Engineer: The target is a PilN family protein from Salmonella: MKLLLTAENGRTTALAANIPQLQQRQRQQQARLQRQAQRELTQAWQSILTDLANLLPEQAWLTSLNYQQETLELEGLARTFDALLTLETSLRHYVSFPLNRTGATRQDAQGRWQFHYQLTRSAARERAL

The starting minibinder is: DIKEFFKEVMKILMKIFKDPELAFKAFKSLFFKPFKADGDDEELEELLEEVFEEVVEEFEEEQ

In silico complex, binder last:
Amino acid sequence: MKLLLTAENGRTTALAANIPQLQQRQRQQQARLQRQAQRELTQAWQSILTDLANLLPEQAWLTSLNYQQETLELEGLARTFDALLTLETSLRHYVSFPLNRTGATRQDAQGRWQFHYQLTRSAARERAL
Amino acid sequence: DIKEFFKEVMKILMKIFKDPELAFKAFKSLFFKPFKADGDDEELEELLEEVFEEVVEEFEEEQ
Repeated sequence: MKLLLTAENGRTTALAANIPQLQQRQRQQQARLQRQAQRELTQAWQSILTDLANLLPEQAWLTSLNYQQETLELEGLARTFDALLTLETSLRHYVSFPLNRTGATRQDAQGRWQFHYQLTRSAARERAL
Repeated sequence: DIKEFFKEVMKILMKIFKDPELAFKAFKSLFFKPFKADGDDEELEELLEEVFEEVVEEFEEEQ
């Protein structure tokens, strides 16, 4: 935080010279709106991804994540069946992106469990984004 | 600062994925909209690549 403030103070000082007050006010309002939009975007994905990281047990991880048409598609591996079961149970209780579909579960050549889940964005959560 | 927020998101993806290249693919899929419009996409792609390189370097320094 402090390092970011120091860098921004330097840039602001360099830009302040001799600009008409109306242009400065317009620039400040545009920056405020952009910061608000940026916060909303960051909080949406930062919050969702933080939830997913907390839902994943230690022995499970993702190999693919794709978001299209309000559907979040997850693929990954779990080293143990217990980890897969824990993950699936947690996803079924995740209200922000309810589990919509469970693909076929298979073991790979190394004995790891492949999973494929499709989550659909909750209409109740959409307003917060 | 938007770059710092992207770094935080990329760090979370690094925890979720074991493979950094797959984490970066996911990162791009979230922030490259279906719009492959001219101009603005190039600046965004450069920013996301810079974020990825810095986060990977930071993870390697912690090793």

Analyst: All structures and outcomes here are computed predictions, not measurements.

Engineer: How does a variant with V9P/K33E compare in affinity?

Analyst: Predicted affinity is higher, so it becomes the baseline. Binder position 9, in the first helix, trades target Q46 for T42, while E33 stays clear. Binder E8 takes up Q46, F5 reaches target R39, and S29 hydrogen-bonds to target N66. Proline may subtly reseat the helix, though neither mutation is isolated.

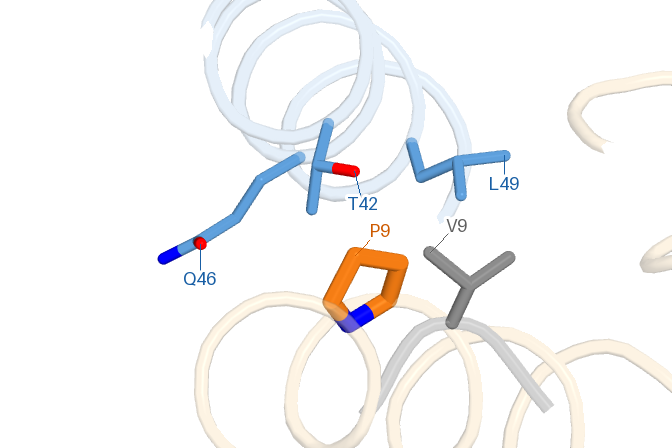
V9P beside target T42, Q46 and L49, with the old side chain gray, the new orange and target residues blue. In every panel, a dashed line is a polar contact in that particular model; only those that persist from model to model count as bonds in the text.

Engineer: Does E8Y/S29W/F35M help or harm?

Analyst: It harms predicted binding greatly, and no reliable pose emerges. Previously, binder E8 met target Q46, S29 hydrogen-bonded to target N66 and Y67, and F35 touched target Q38 and L41. Tryptophan may be too bulky for the serine's place.

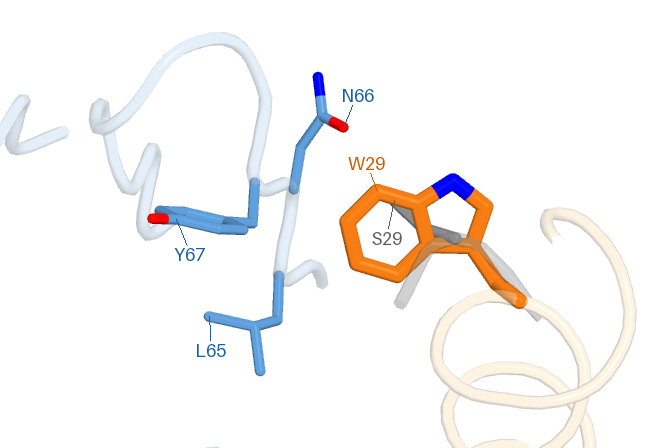
S29W with target L65, N66 and Y67.

Engineer: Does L30M/D40S make it stick better?

Analyst: No, modelled binding is much worse. Binder M30, in the second helix, touches target W45, L49 and L65 just as leucine does, and loop position 40 stays clear. The contacts don't explain the drop.

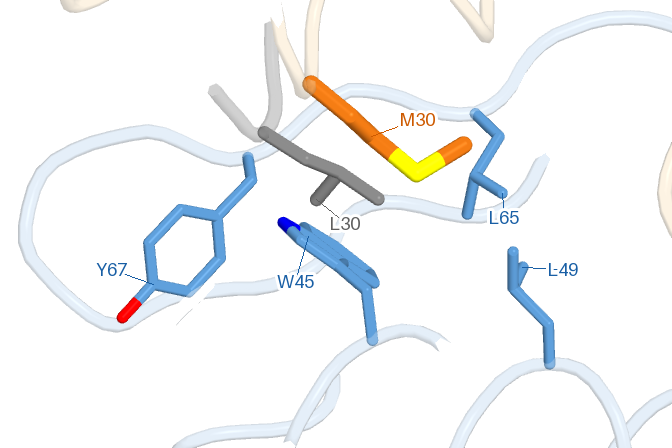
L30M with target W45, L49, L65 and Y67.

Engineer: Should I expect a boost from P9Y/D40R?

Analyst: No, expect a steep decline. Binder Y9 leaves target T42 for W45, Q46 and L49, hydrogen-bonding to the Q46 backbone, while R40 stays clear. The pose shifts and the contacts gained with V9P/K33E vanish, suggesting the ring displaces the helix.

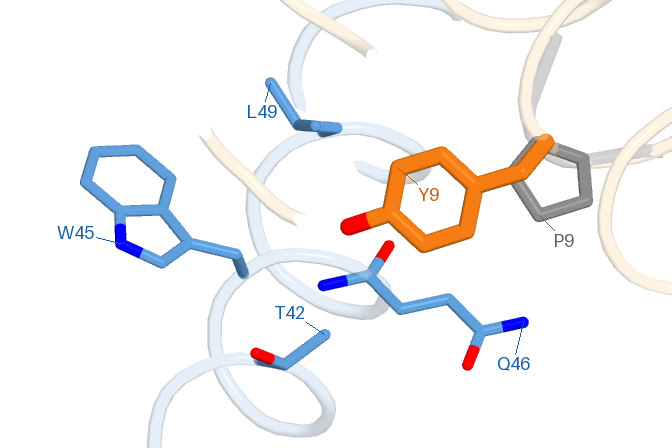
P9Y near target T42, W45, Q46 and L49, with the old binder laid onto the new pose.

Engineer: Does I2W/D40Q cost us anything?

Analyst: Yes, predicted binding falls. Binder I2 touches target Q38, but neither replacement holds a contact. Losing that touch may matter, as may losing the charge at 40.

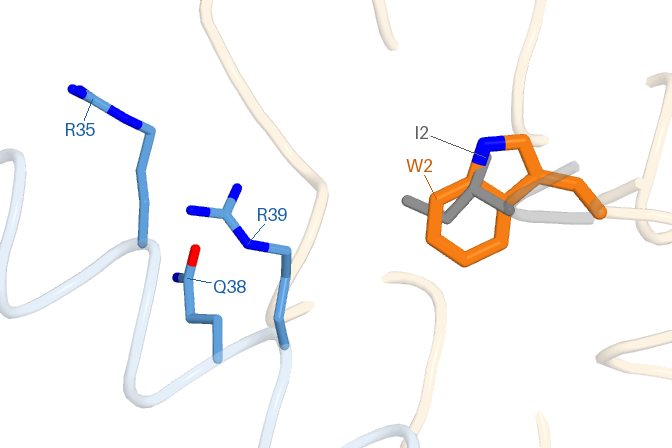
I2W with target R35, Q38 and R39.

Engineer: Would P9H/L22N strengthen the grip?

Analyst: No, the modelled grip weakens sharply. Binder H9 swaps target T42 for W45 and Q46, with a hydrogen bond to the latter's backbone, while F5, E8 and F35 lose contacts. Again a ring may crowd this spot. Binder N22 still meets target T63, but offers less nonpolar surface.

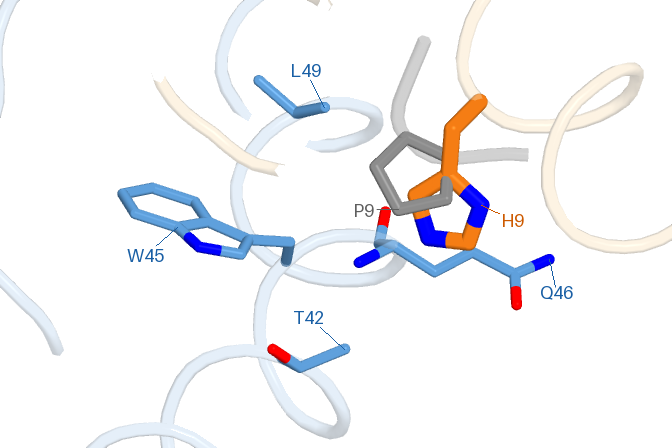
P9H with target T42, W45, Q46 and L49.

Engineer: How does affinity compare with I2L/P9I/F31Q?

Analyst: It is predicted to be lower. Binder L2 lets go of target Q38, and I9 moves from T42 to Q46. Binder F31 covers target L41, T42 and W45, whereas glutamine leaves them, plausibly sacrificing hydrophobic burial.

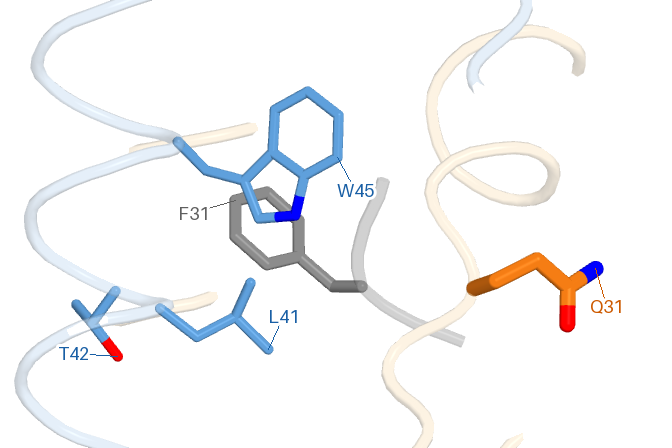
F31Q with target L41, T42 and W45.

Engineer: Is E8Y/S29A helpful or harmful?

Analyst: Harmful, by prediction. Binder Y8 keeps target Q46, but A29 lacks the hydroxyl that bonds to target N66 and the Y67 backbone. The earlier E8Y variant fares worse still, which implicates S29W or F35M there.

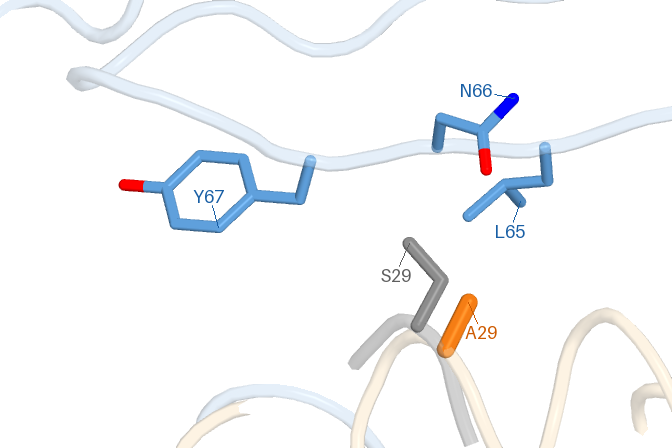
S29A with target L65, N66 and Y67.

Engineer: Does it stick better with P9V/F17Q/F31L?

Analyst: No, computed binding is far worse. Binder V9 touches target T42 and Q46, and L31 keeps the phenylalanine's partners. In the binder's loop, F17 lies along the target strand from L62 to L65, while glutamine retains only L62, a likely source of the loss.

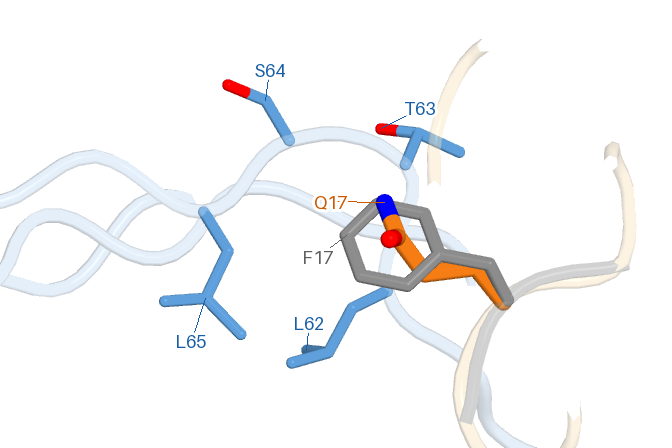
F17Q with target L62, T63, S64 and L65.

Engineer: Is a boost likely from D1Y/P9T?

Analyst: No, a large decline is predicted. Binder position 1 loses its faint touch on target R39, and T9 gives up T42 to graze Q46 and L49. Binder F5 slips from R39 to Q46 and F35 leaves target L41, suggesting a looser fit.

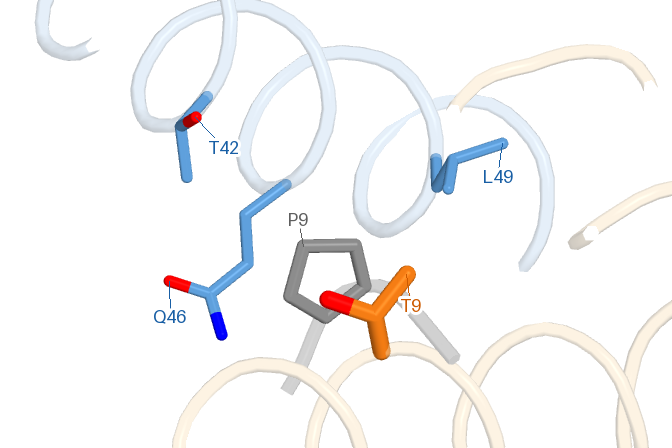
P9T with target T42, Q46 and L49.

Engineer: Is there a cost to I16M/P34L?

Analyst: No, predicted binding improves, and this becomes the baseline. Binder M16 keeps target A53, L56 and L62, including the backbone hydrogen bond to L62, and adds L52. Binder L34 reaches target L41, W45 and Y67, where proline holds nothing. Both plausibly bury more hydrophobic surface. Binder E33 now meets target Y67 and Q68, though L30 and F31 shed some contacts.

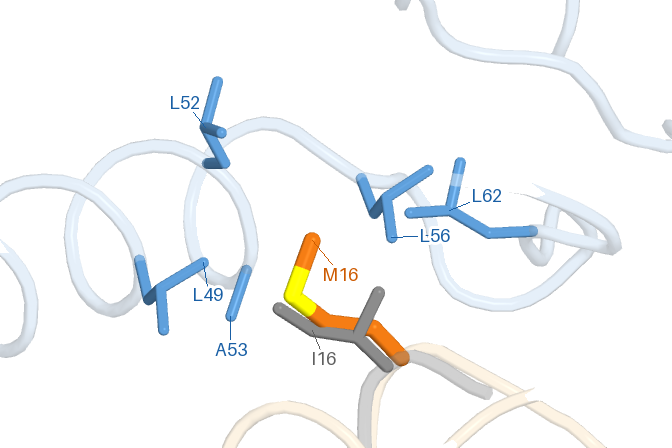
I16M with target L49, L52, A53, L56 and L62.

Engineer: Would I2V/P9A/A26F tighten the grip?

Analyst: No, the predicted grip weakens. Binder V2 gains target Q38, but A9 leaves Q46 and only brushes L49. Binder F26 spreads from target L65 onto S64 and N66, perhaps crowding S29, whose bond to N66 disappears.

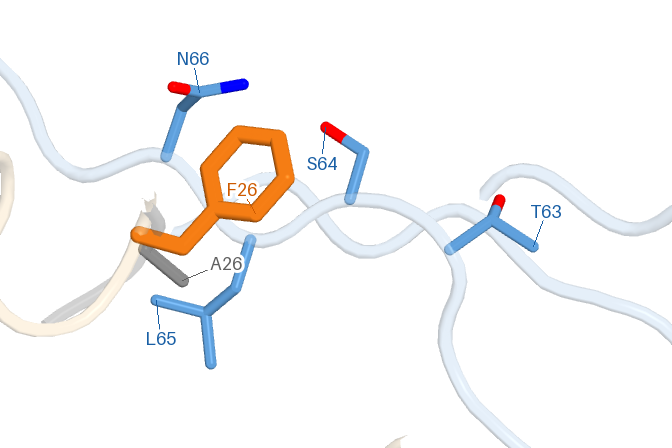
A26F with target T63, S64, L65 and N66.

Engineer: Where does F5H/L30Y put affinity?

Analyst: Far lower, in the prediction. Binder H5 retains target R39, and Y30 retains W45 and Y67, while binder L34 loses Y67. Such similar contacts explain little, though both replacements are more polar.

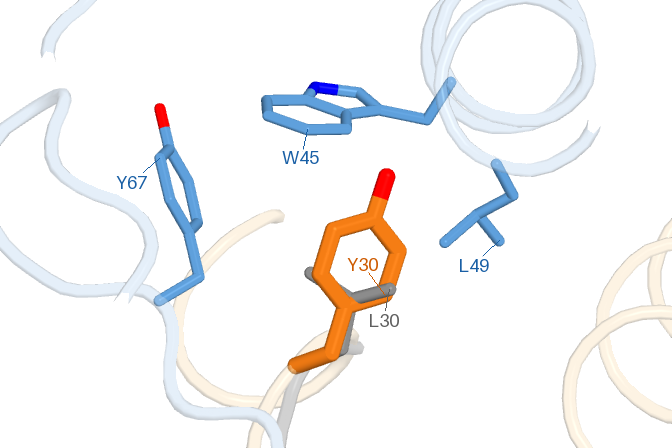
L30Y with target W45, L49 and Y67.

Engineer: Does F17L/L34V/F35D help or harm?

Analyst: It badly harms modelled binding. Binder L17 keeps target L62, T63 and S64, but V34 abandons L41, W45 and Y67 for Q38, and D35 loses Q38 and L41. A shorter chain and a charge probably leave that hydrophobic patch uncovered.

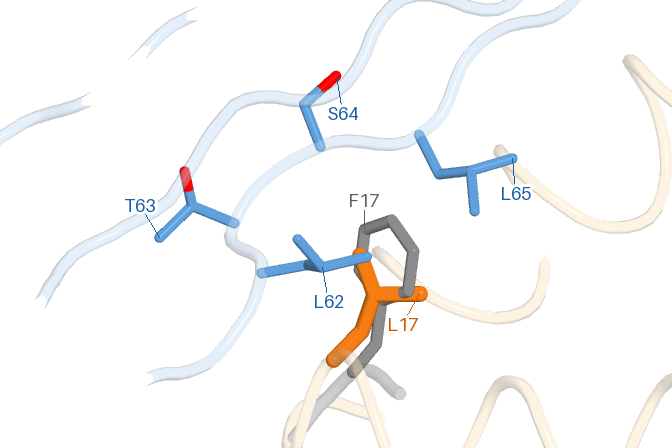
F17L with target L62, T63, S64 and L65.

Engineer: Does E8D/F17W/E33G improve binding?

Analyst: No, it is predicted to be much worse. Binder D8 keeps target Q46, and W17 adds target L65, but binder L22 loses T63, possibly through crowding. Binder G33 drops target Y67 and Q68, and glycine may also destabilize the helix.

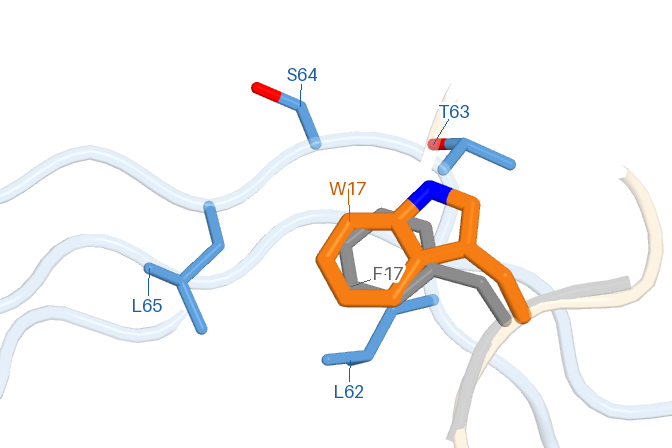
F17W with target L62, T63, S64 and L65.

Engineer: Should I expect I2M/L30I/G39F to boost binding?

Analyst: Yes, a boost is predicted, making this the baseline. Binder M2 and loop residue F39 form new contacts with target Q38, and M2 also reaches R39. Binder I30 keeps target W45 and trades Y67 for L49 and L65, perhaps fitting between helix and strand more snugly. Binder S29 and E33 gain hydrogen bonds to the backbone of target Y67 and Q69, respectively. The mutations' separate shares are unknown.

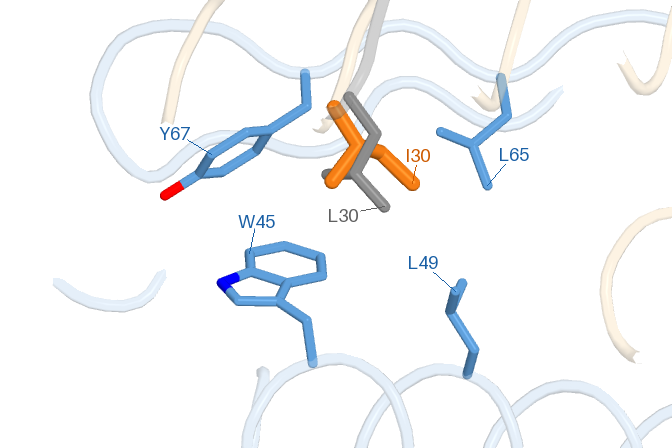
L30I with target W45, L49, L65 and Y67.

Engineer: Do we lose anything with I12H/L34W?

Analyst: Yes, a great deal of predicted binding. Binder H12 keeps target L49 and T50 and hydrogen-bonds to T50, but puts polarity against a leucine. Binder W34 keeps target L41 and adds a backbone hydrogen bond with Q38, yet loses W45. Binder M2 and F5 both lose target R39, so the added bulk may disturb the fit.

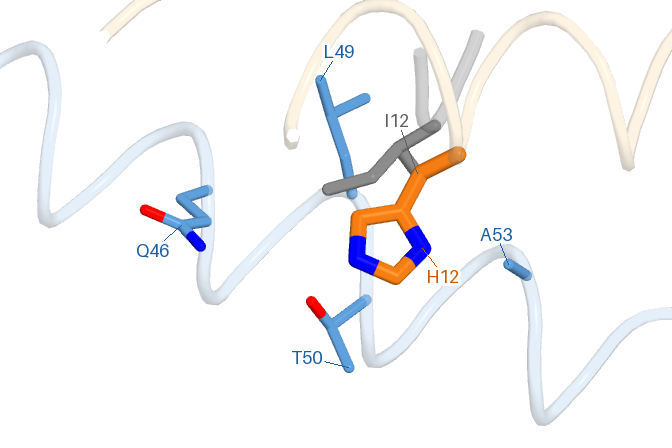
I12H with target Q46, L49, T50 and A53.

Engineer: Which design is best overall?

Analyst: The one with I2M/V9P/I16M/L30I/K33E/P34L/G39F, which has a confidently modelled interface and far better predicted binding than the start: DMKEFFKEPMKILMKMFKDPELAFKAFKSIFFELFKADFDDEELEELLEEVFEEVVEEFEEEQ

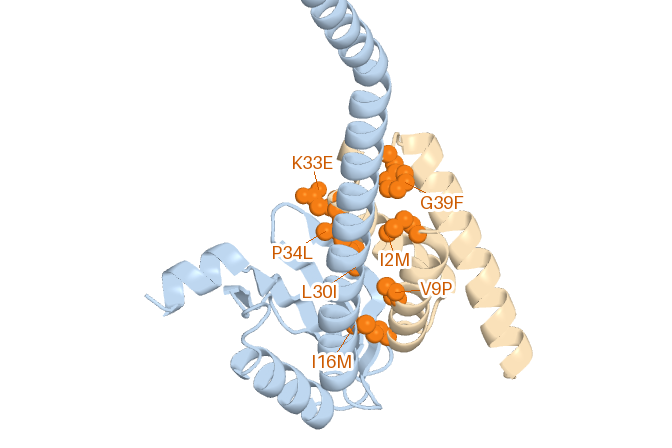
The final complex, with the target pale blue, the binder pale orange and side chains that differ from the start as orange spheres.

Engineer: What does this target want from a binder?

Analyst: The predictions favor well-fitted hydrophobic side chains against its helix and neighboring strand. On the binder, that means I12 and L13 at target L49, M16 reaching L52, L56 and L62, and F17 along the strand. Binder I30, L34 and F35 cover the patch around target L41 and W45, with F31 at T42 and M2 and F39 at Q38. Proline is favored at binder position 9, and polar S29 and E33 suit the exposed backbone at target Y67 and Q69.

Since mutations come in groups, these preferences are inferences. The predictions argue against rings at binder positions 9 and 29, replacing F17, polar residues at 12, 31 or 35, and valine or tryptophan at 34. A new hydrogen bond seems a poor trade when the surrounding fit suffers.